# Substitutions in a nanobody against a Eubacteriales zinc-finger protein

The target was a zinc-finger domain-containing protein from Eubacteriales, possibly a single domain of it.

Target sequence: MGKTFCRRCLMDEVLGEAEYVHMKEYISAIDDYIKTSEEEYEKRLSICKECDSLINGMCKLCGCFVEIRAAVKTNYCPNKNKYW

Starting nanobody: QVQLQESGGGLVQPGGSLRLSCAASGLPFILLAMGWFRQAPGKEREFVAMIGASGDVTDYADSVKGRFTISRDNGKNTVYLQMDSLKPEDTAVYYCAASVDNGNDPRSERAYSSWGQGTQVTVSS

The two are predicted to dock like this:
């Protein structure tokens, strides 16, 4: 029996190919002045990959994919502790 | 662009029930967080309910908690609002909304980038 949940998976491991392509295109198209810098984006994602709230690429607190949410620089972690 | 189409509105007696539907297209539905808002005549549009892309995260305005239920069917690319125990003050145009990132405040209209045209719900004896 395969895994029911993946705690460290991101979108490339949980989405079908078509959904993943659409998502990558969406992130790529975010306006540069609202898009998170590459350095900060990598930092945000490394925090989410270690977080107990990550399940199947999504944060269980907000119910959205962390790769999308982290890509908008004015967004912040939904945890009350604001890990990022 | 995400396209949204609401249906299921109508006239119902107080205490009655309706189920609203909102079909989404343009982006894969599994990526979308969905919300319902409503606007009564002469009032500002207000938050009703939201459901996250995962389907596990929901939130409701205090005025509808326990009476309304938001749900989604990813096989039909559709979000639903089941409205039970309807009251005259629920009379409004109901709007479906979609977002991919939820913003920082999913109760705010600003969190949603795509909107339907609205469907009228009238609760009257």
């Amino acid at each position: 029996m395969g895994k029911t949940f993946c705690r460290r998976c991101l979108m490339d491991e949980v989405l079908g190919e078509a959904e993943y392509v659409h998502m990558k295109e969406y992130i790529s198209a975010i306006d540069d002045y609202i898009k998170t810098s590459e350095e900060e984006y990598e930092k945000r994602l490394s925090i989410c990959k270690e977080c107990d709230s990550l399940i199947n690429g999504m944060c269980k607190l907000c119910g959205c994919f962390v790769e999308i949410r982290a890509a908008v620089k004015t967004n912040y972690c939904p945890n009350k502790n604001k890990y990022w | 662009q995400v396209q949204l189409q609401e249906s299921g509105g109508g006239l119902v007696q107080p205490g009655g029930s309706l189920r609203l539907s909102c079909a989404a297209s343009g982006l894969p539905f599994i990526l979308l967080a969905m919300g319902w808002f409503r606007q009564a005549p002469g009032k500002e549009r207000e938050f009703v309910a939201m459901i996250g892309a995962s389907g596990d995260v929901t939130d409701y305005a205090d005025s509808v908690k326990g009476r309304f239920t938001i749900s989604r069917d990813n096989g039909k690319n559709t979000v639903y609002l089941q409205m039970d125990s309807l009251k005259p003050e629920d009379t409004a145009v109901y709007y479906c909304a979609a977002s991919v990132d939820n913003g920082n405040d999913p109760r705010s209209e600003r969190a949603y980038s795509s909107w339907g045209q609205g469907t009228q719900v009238t609760v009257s004896s």

The starting design engaged the target with all three CDR loops. CDR1 lay against target L15, E19, H22, M23 and F65. CDR2 met the target loop around G63, while CDR3 stretched from the target's helical Y26, I68 and R69 to its loop residues C62, C64, T74 and Y76.

All structures and outcomes here were predicted computationally, and none was tested by experiment. Each trial altered the incumbent, the best design up to that point. Numbering is sequential along each chain rather than by an antibody scheme.

## L31E+S54G+N102P

In the binder, L31 touched target L15, M23 and F65, S54 shared a backbone hydrogen bond with target G63, and N102 bonded to the target's C62 backbone. Replacing all three was predicted to impair binding severely. No reliable pose emerged. Burying a charge, loosening CDR2 or losing the C62 bond could each have contributed.

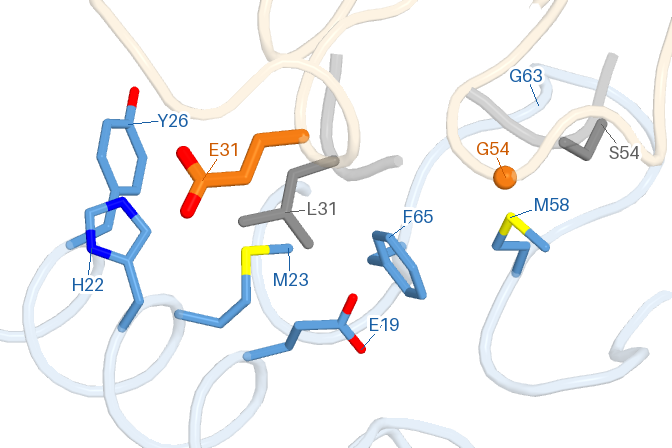
L31E and S54G near target M23, M58, G63 and F65, with old side chains gray, new ones orange and target residues blue. Dashes in these pictures mark polar contacts in a single prediction; the description keeps to bonds found in a majority of the models.

## V100P

V100 in CDR3 rested against target Y26 and I68. Proline was computed to be favorable, and this variant became the incumbent. P100 kept both partners, and binder L27 now reached Y26 too. The ring probably stiffened the loop while preserving a nonpolar surface.

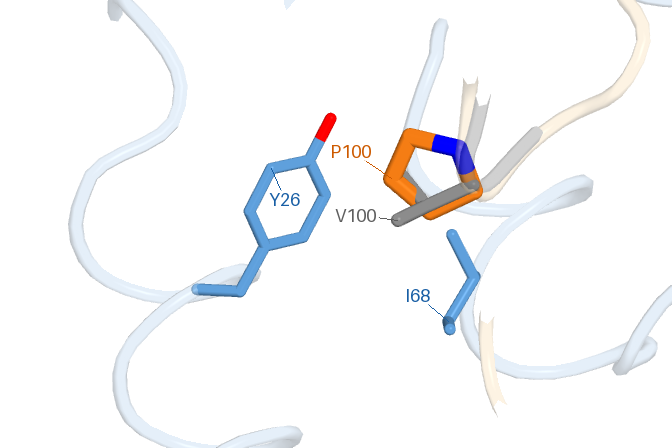
V100P with target Y26 and I68.

## L31R

L31 in CDR1 sat among target L15, M23, F65 and I68. Arginine was predicted to destabilize the complex greatly. The nanobody had no dependable placement, plausibly because this hydrophobic patch could not compensate for stripping water from a charged group.

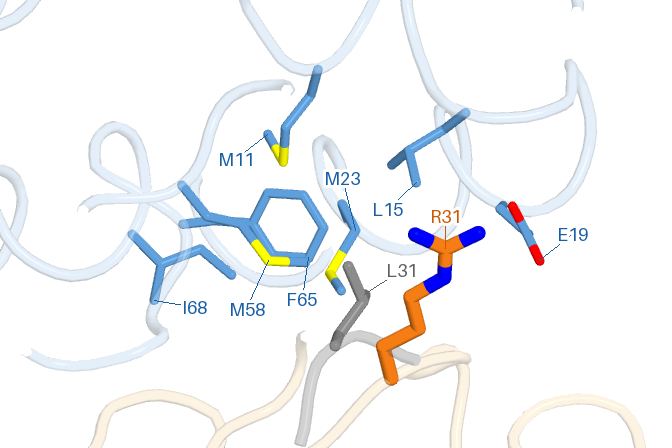
L31R with target L15, M23, F65 and I68.

## G52H

G52 in CDR2 only grazed target C62 and G63. Histidine was predicted to impair binding. It contacted both and hydrogen-bonded to the G63 backbone, but binder S54 lost its own G63 bond and binder V57 left C62. The ring apparently made room by displacing its neighbors.

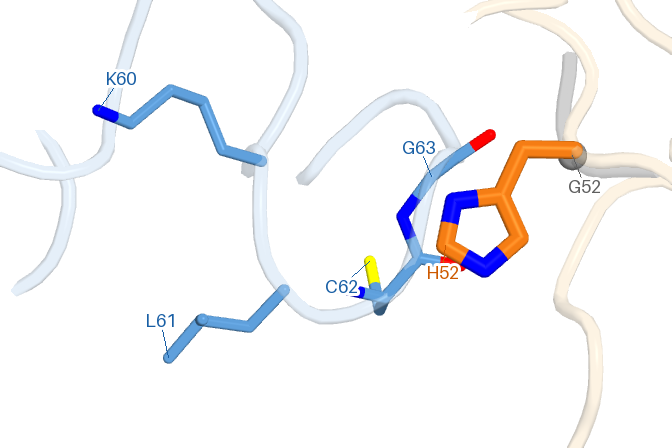
G52H with target K60, L61, C62 and G63.

## L27F+D101E+N104L

Binder L27 touched target Y26, D101 met target I68 and R69, and N104 hydrogen-bonded to target R69 and the T74 and Y76 backbone. The combination was computed to be highly unfavorable, leaving the pose uncertain. Leucine's side chain cannot form hydrogen bonds, making N104L a suspect, though it was not tested alone.

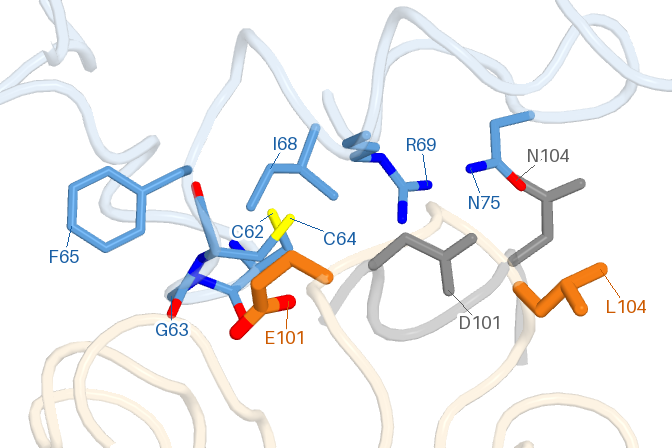
N104L and D101E, overlaid on the earlier design's pose, near target I68, R69 and N75.

## I30V+G52M+N102D

Binder I30 contacted target L15 and E19, G52 skimmed target C62 and G63, and N102 bonded to the C62 backbone. Together these substitutions were predicted to destabilize the complex severely. Without a trustworthy pose, the cause remained open. Methionine may have crowded CDR2, and a charged aspartate could not donate a side-chain hydrogen bond as asparagine can.

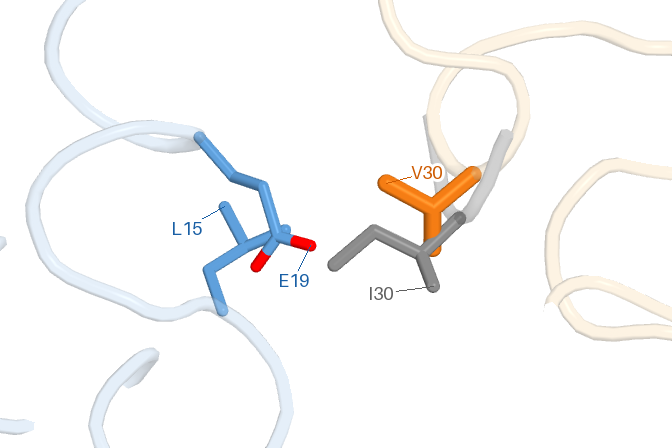
I30V with target L15 and E19.

## S54N

S54 in CDR2 lay against target M58 and G63, bonding to G63 backbone to backbone. Asparagine was predicted to improve binding and was carried forward. The contacts stayed the same, so they did not explain the gain.

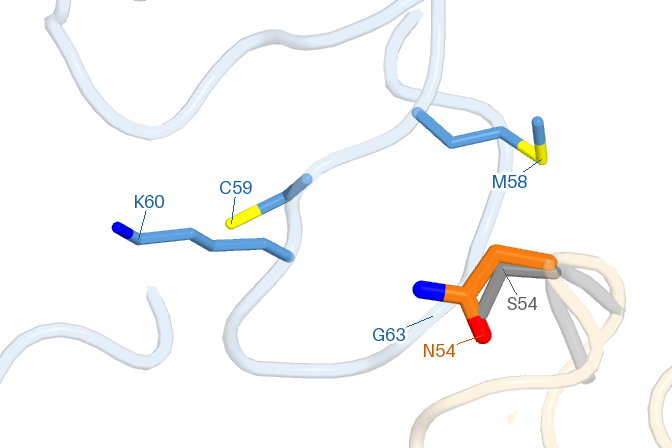
S54N with target M58, C59, K60 and G63.

## G52A+Y112W

Binder G52 brushed target G63, while Y112 in CDR3 had no persistent target contact. The pair was computed to be favorable, and both joined the incumbent. A52 settled against G63, and W112 stayed off the interface. A methyl group may have filled a gap too small for histidine, although tryptophan could have helped indirectly.

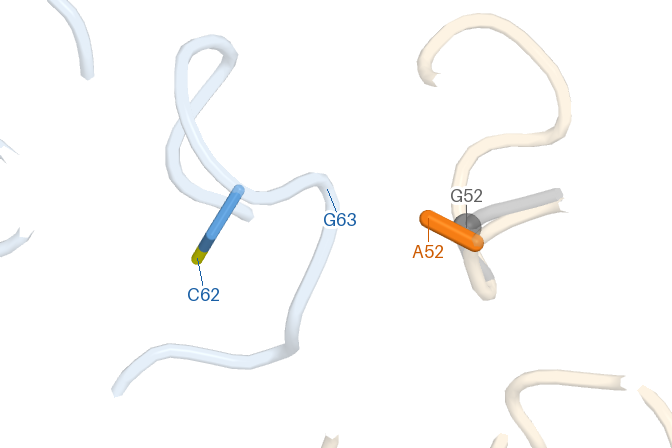
G52A with target C62 and G63.

## N54P

Binder N54 touched target M58 and held the backbone bond to target G63. Proline was predicted to impair binding sharply. P54 retained only M58, and binder L27 lost target Y26. Proline lacks a backbone NH and restricts the chain's shape, which probably explains the broken G63 bond.

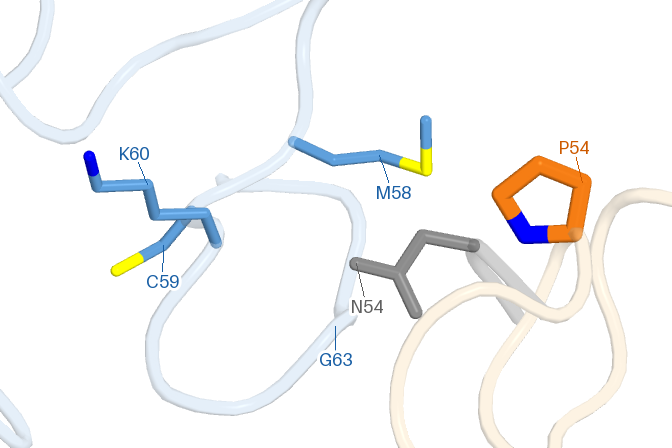
N54P with target M58, C59, K60 and G63.

## I30F

I30 in CDR1 leaned on target L15 and E19. Phenylalanine was predicted to destabilize the complex. It added target F65 to those partners, but binder P28 lost E19, suggesting that the larger ring shifted the loop.

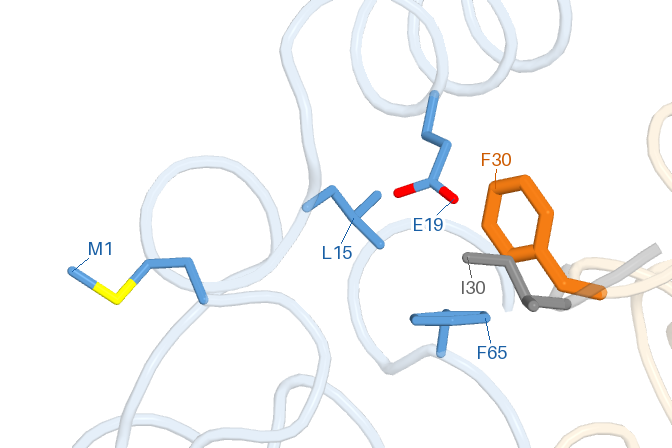
I30F with target L15, E19 and F65.

## L27G+A52K

Binder L27 met target Y26, and A52 met target G63. The double substitution was computed to be strongly unfavorable. G27 no longer held the target. K52 spread across target C62, G63 and C64 with its positive charge near target R69, while binder V57 and N102 lost their C62 contacts. Crowding, repulsion and the missing leucine were all plausible causes.

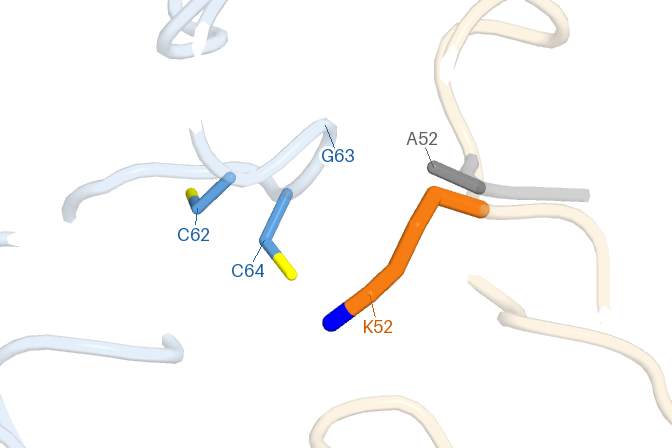
A52K with target C62, G63 and C64.

## V57Q+N104D

Binder V57 covered target C62 and G63, while N104 bonded to target R69, T74 and Y76. This pair was predicted to impair binding. Q57 shifted toward target L61 and bonded to the target's K60 backbone, and binder A53 lost target F65. D104 formed a salt bridge with R69 but gave up the T74 and Y76 backbone bonds. The new polar contacts apparently did not repay those losses.

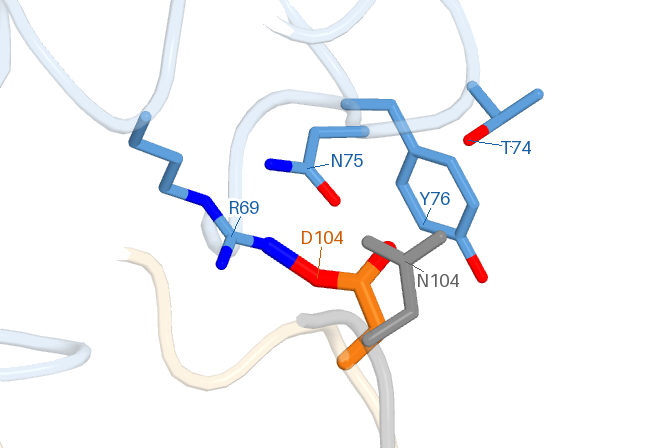
N104D with target R69, T74, N75 and Y76.

## S113E

S113 in CDR3 had no lasting contact with the target. Glutamate was predicted to stabilize the complex and entered the incumbent. E113 lay against target Y26 and hydrogen-bonded to it, although binder L27 drew away from that ring. The longer side chain probably helped by reaching the tyrosine hydroxyl.

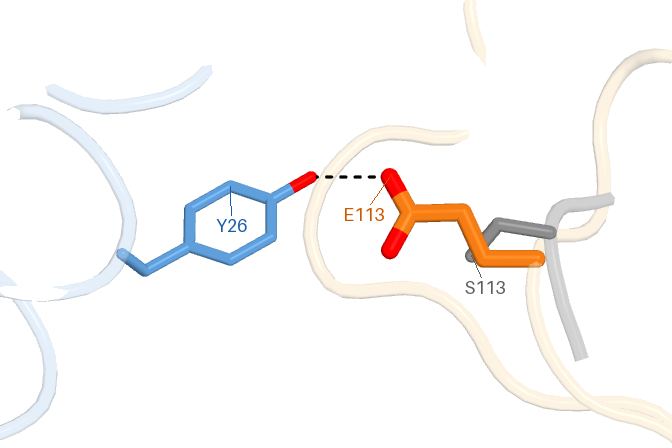
S113E with target Y26.

## L31F+V57L

Binder L31 nestled against target L15, M23 and F65, and V57 against target C62 and G63. Enlarging both was computed to be unfavorable. F31 exchanged L15 for target I68, and L57 lost G63, though binder L27 regained target Y26. Both sites remained hydrophobic, so shape was the likelier problem.

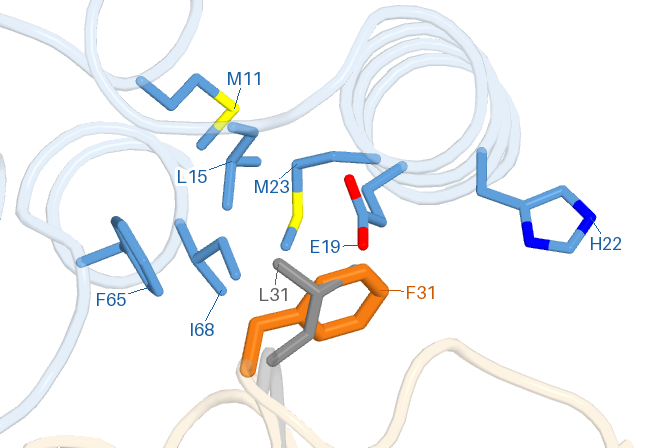
L31F with target L15, M23, F65 and I68.

## L27F+N102Y+E109R

By now binder L27 only grazed target H22 and Y26, N102 only grazed target C64, and E109 made no sustained contact. The three substitutions were predicted to improve binding, and all were kept. F27 rested on Y26, while Y102 covered target C62 and C64 and bonded to the C62 backbone. R109 stayed clear of the target. The aromatic rings may have filled loose spots, but the credit could not be divided. The result also suggested that L27F was not the main problem in L27F+D101E+N104L.

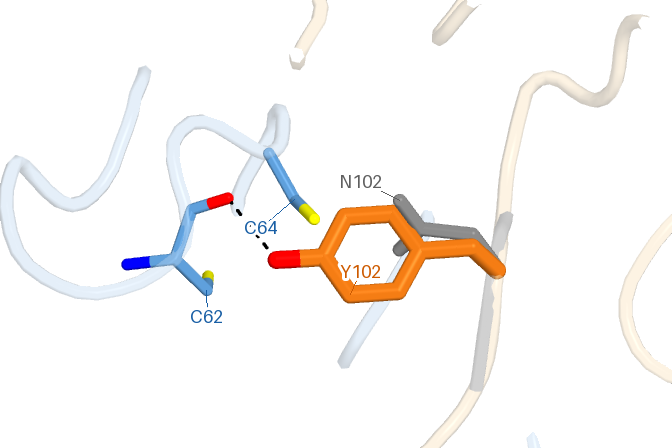
N102Y with target C62 and C64.

## I30Y+N54H

Binder I30 touched target V14 and L15, and N54 engaged target M58 and G63. The pair was predicted to destabilize the complex. H54 preserved its position's contacts, but Y30 traded V14 for target E19, binder P28 lost E19, and binder L31 lost L15. The resemblance to I30F pointed toward crowding in CDR1, without clearing histidine.

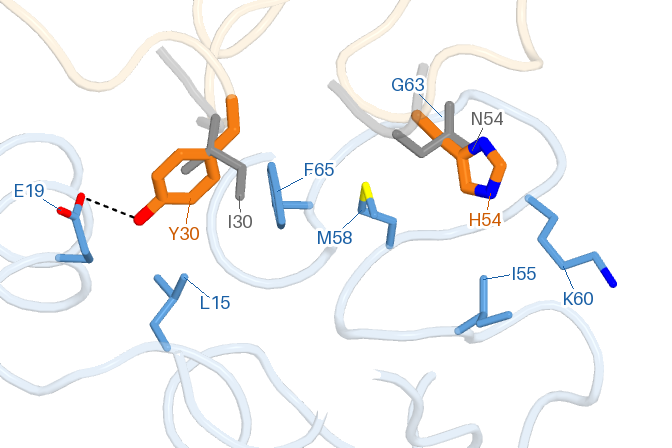
N54H and I30Y with target L15, E19, M58 and G63.

## A53I+G103N+N104H

Binder A53 met target G63 and F65, G103 bonded through its backbone to target R69, and N104 bonded to target R69, T74 and Y76. The set was computed to be very unfavorable. I53 kept its partners, but N103 merely brushed R69 and target N75, and H104 held only a backbone bond to N75. CDR1 also shifted, and binder P100 lost target I68. Dismantling the CDR3 hydrogen bonds was the likeliest cause.

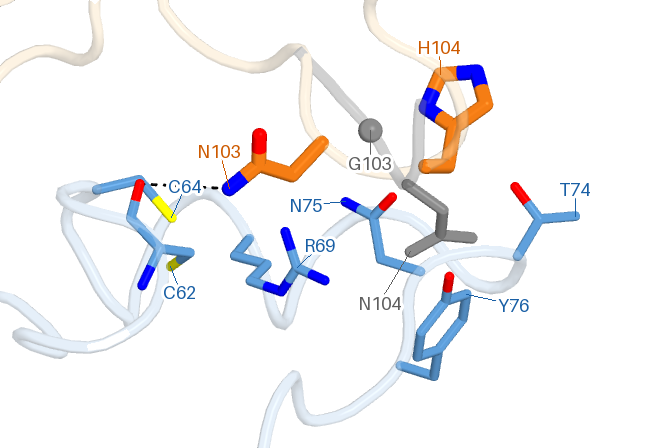
N104H and G103N with target R69, T74, N75 and Y76.

## L31F

Binder L31 still sat against target L15, M23 and F65. Phenylalanine alone was predicted to impair binding. It kept those partners and added target E19, but binder P28 lost E19 and binder I30 moved from L15 to E19. The ring seemed to suit the patch chemically while disturbing the fit of CDR1.

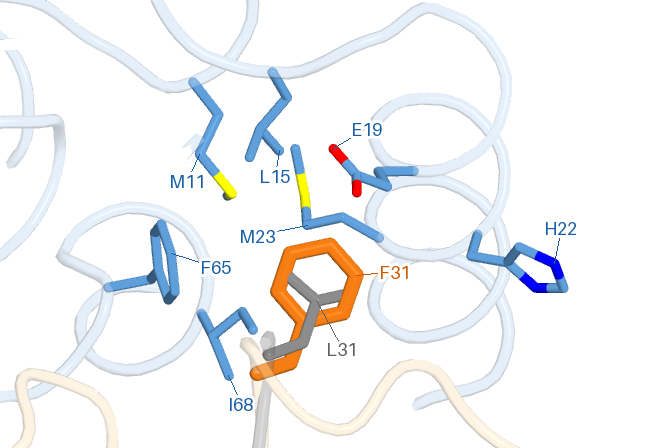
L31F with target L15, E19, M23 and F65.

## The final design and what the target favors

The best design carried L27F+G52A+S54N+V100P+N102Y+E109R+Y112W+S113E. It had a confidently modelled interface and was predicted to bind far better than the start.

Final sequence: QVQLQESGGGLVQPGGSLRLSCAASGFPFILLAMGWFRQAPGKEREFVAMIAANGDVTDYADSVKGRFTISRDNGKNTVYLQMDSLKPEDTAVYYCAASPDYGNDPRSRRAWESWGQGTQVTVSS

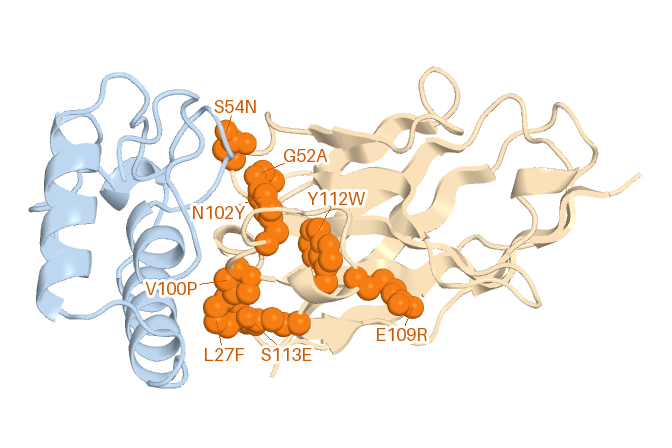
The whole final complex, with the target pale blue, the binder pale orange and side chains that differ from the start as orange spheres.

At the target's L15, M23 and F65 patch, the predictions favor medium-sized aliphatic side chains, namely binder I30 and L31. Aromatic rings fared worse at both positions, and a charge at 31 fared far worse.

Along the target's G63 loop, they favor a small residue at binder position 52, valine at 57, and intact backbone bonds from A53 and N54. Bulk at 52 and proline at 54 are best avoided.

Around target Y26, the favored design offered nonpolar surface from binder P100 and F27, with a hydrogen bond from E113. Near target C62 it placed Y102, although neither aromatic substitution was tested alone. At target R69, T74 and Y76, the predictions favor keeping binder G103 and the neutral amide of N104, which can both donate and accept hydrogen bonds. Throughout, a new contact tended to be computed as unfavorable when it came at the cost of established backbone bonds or the fit of neighboring residues.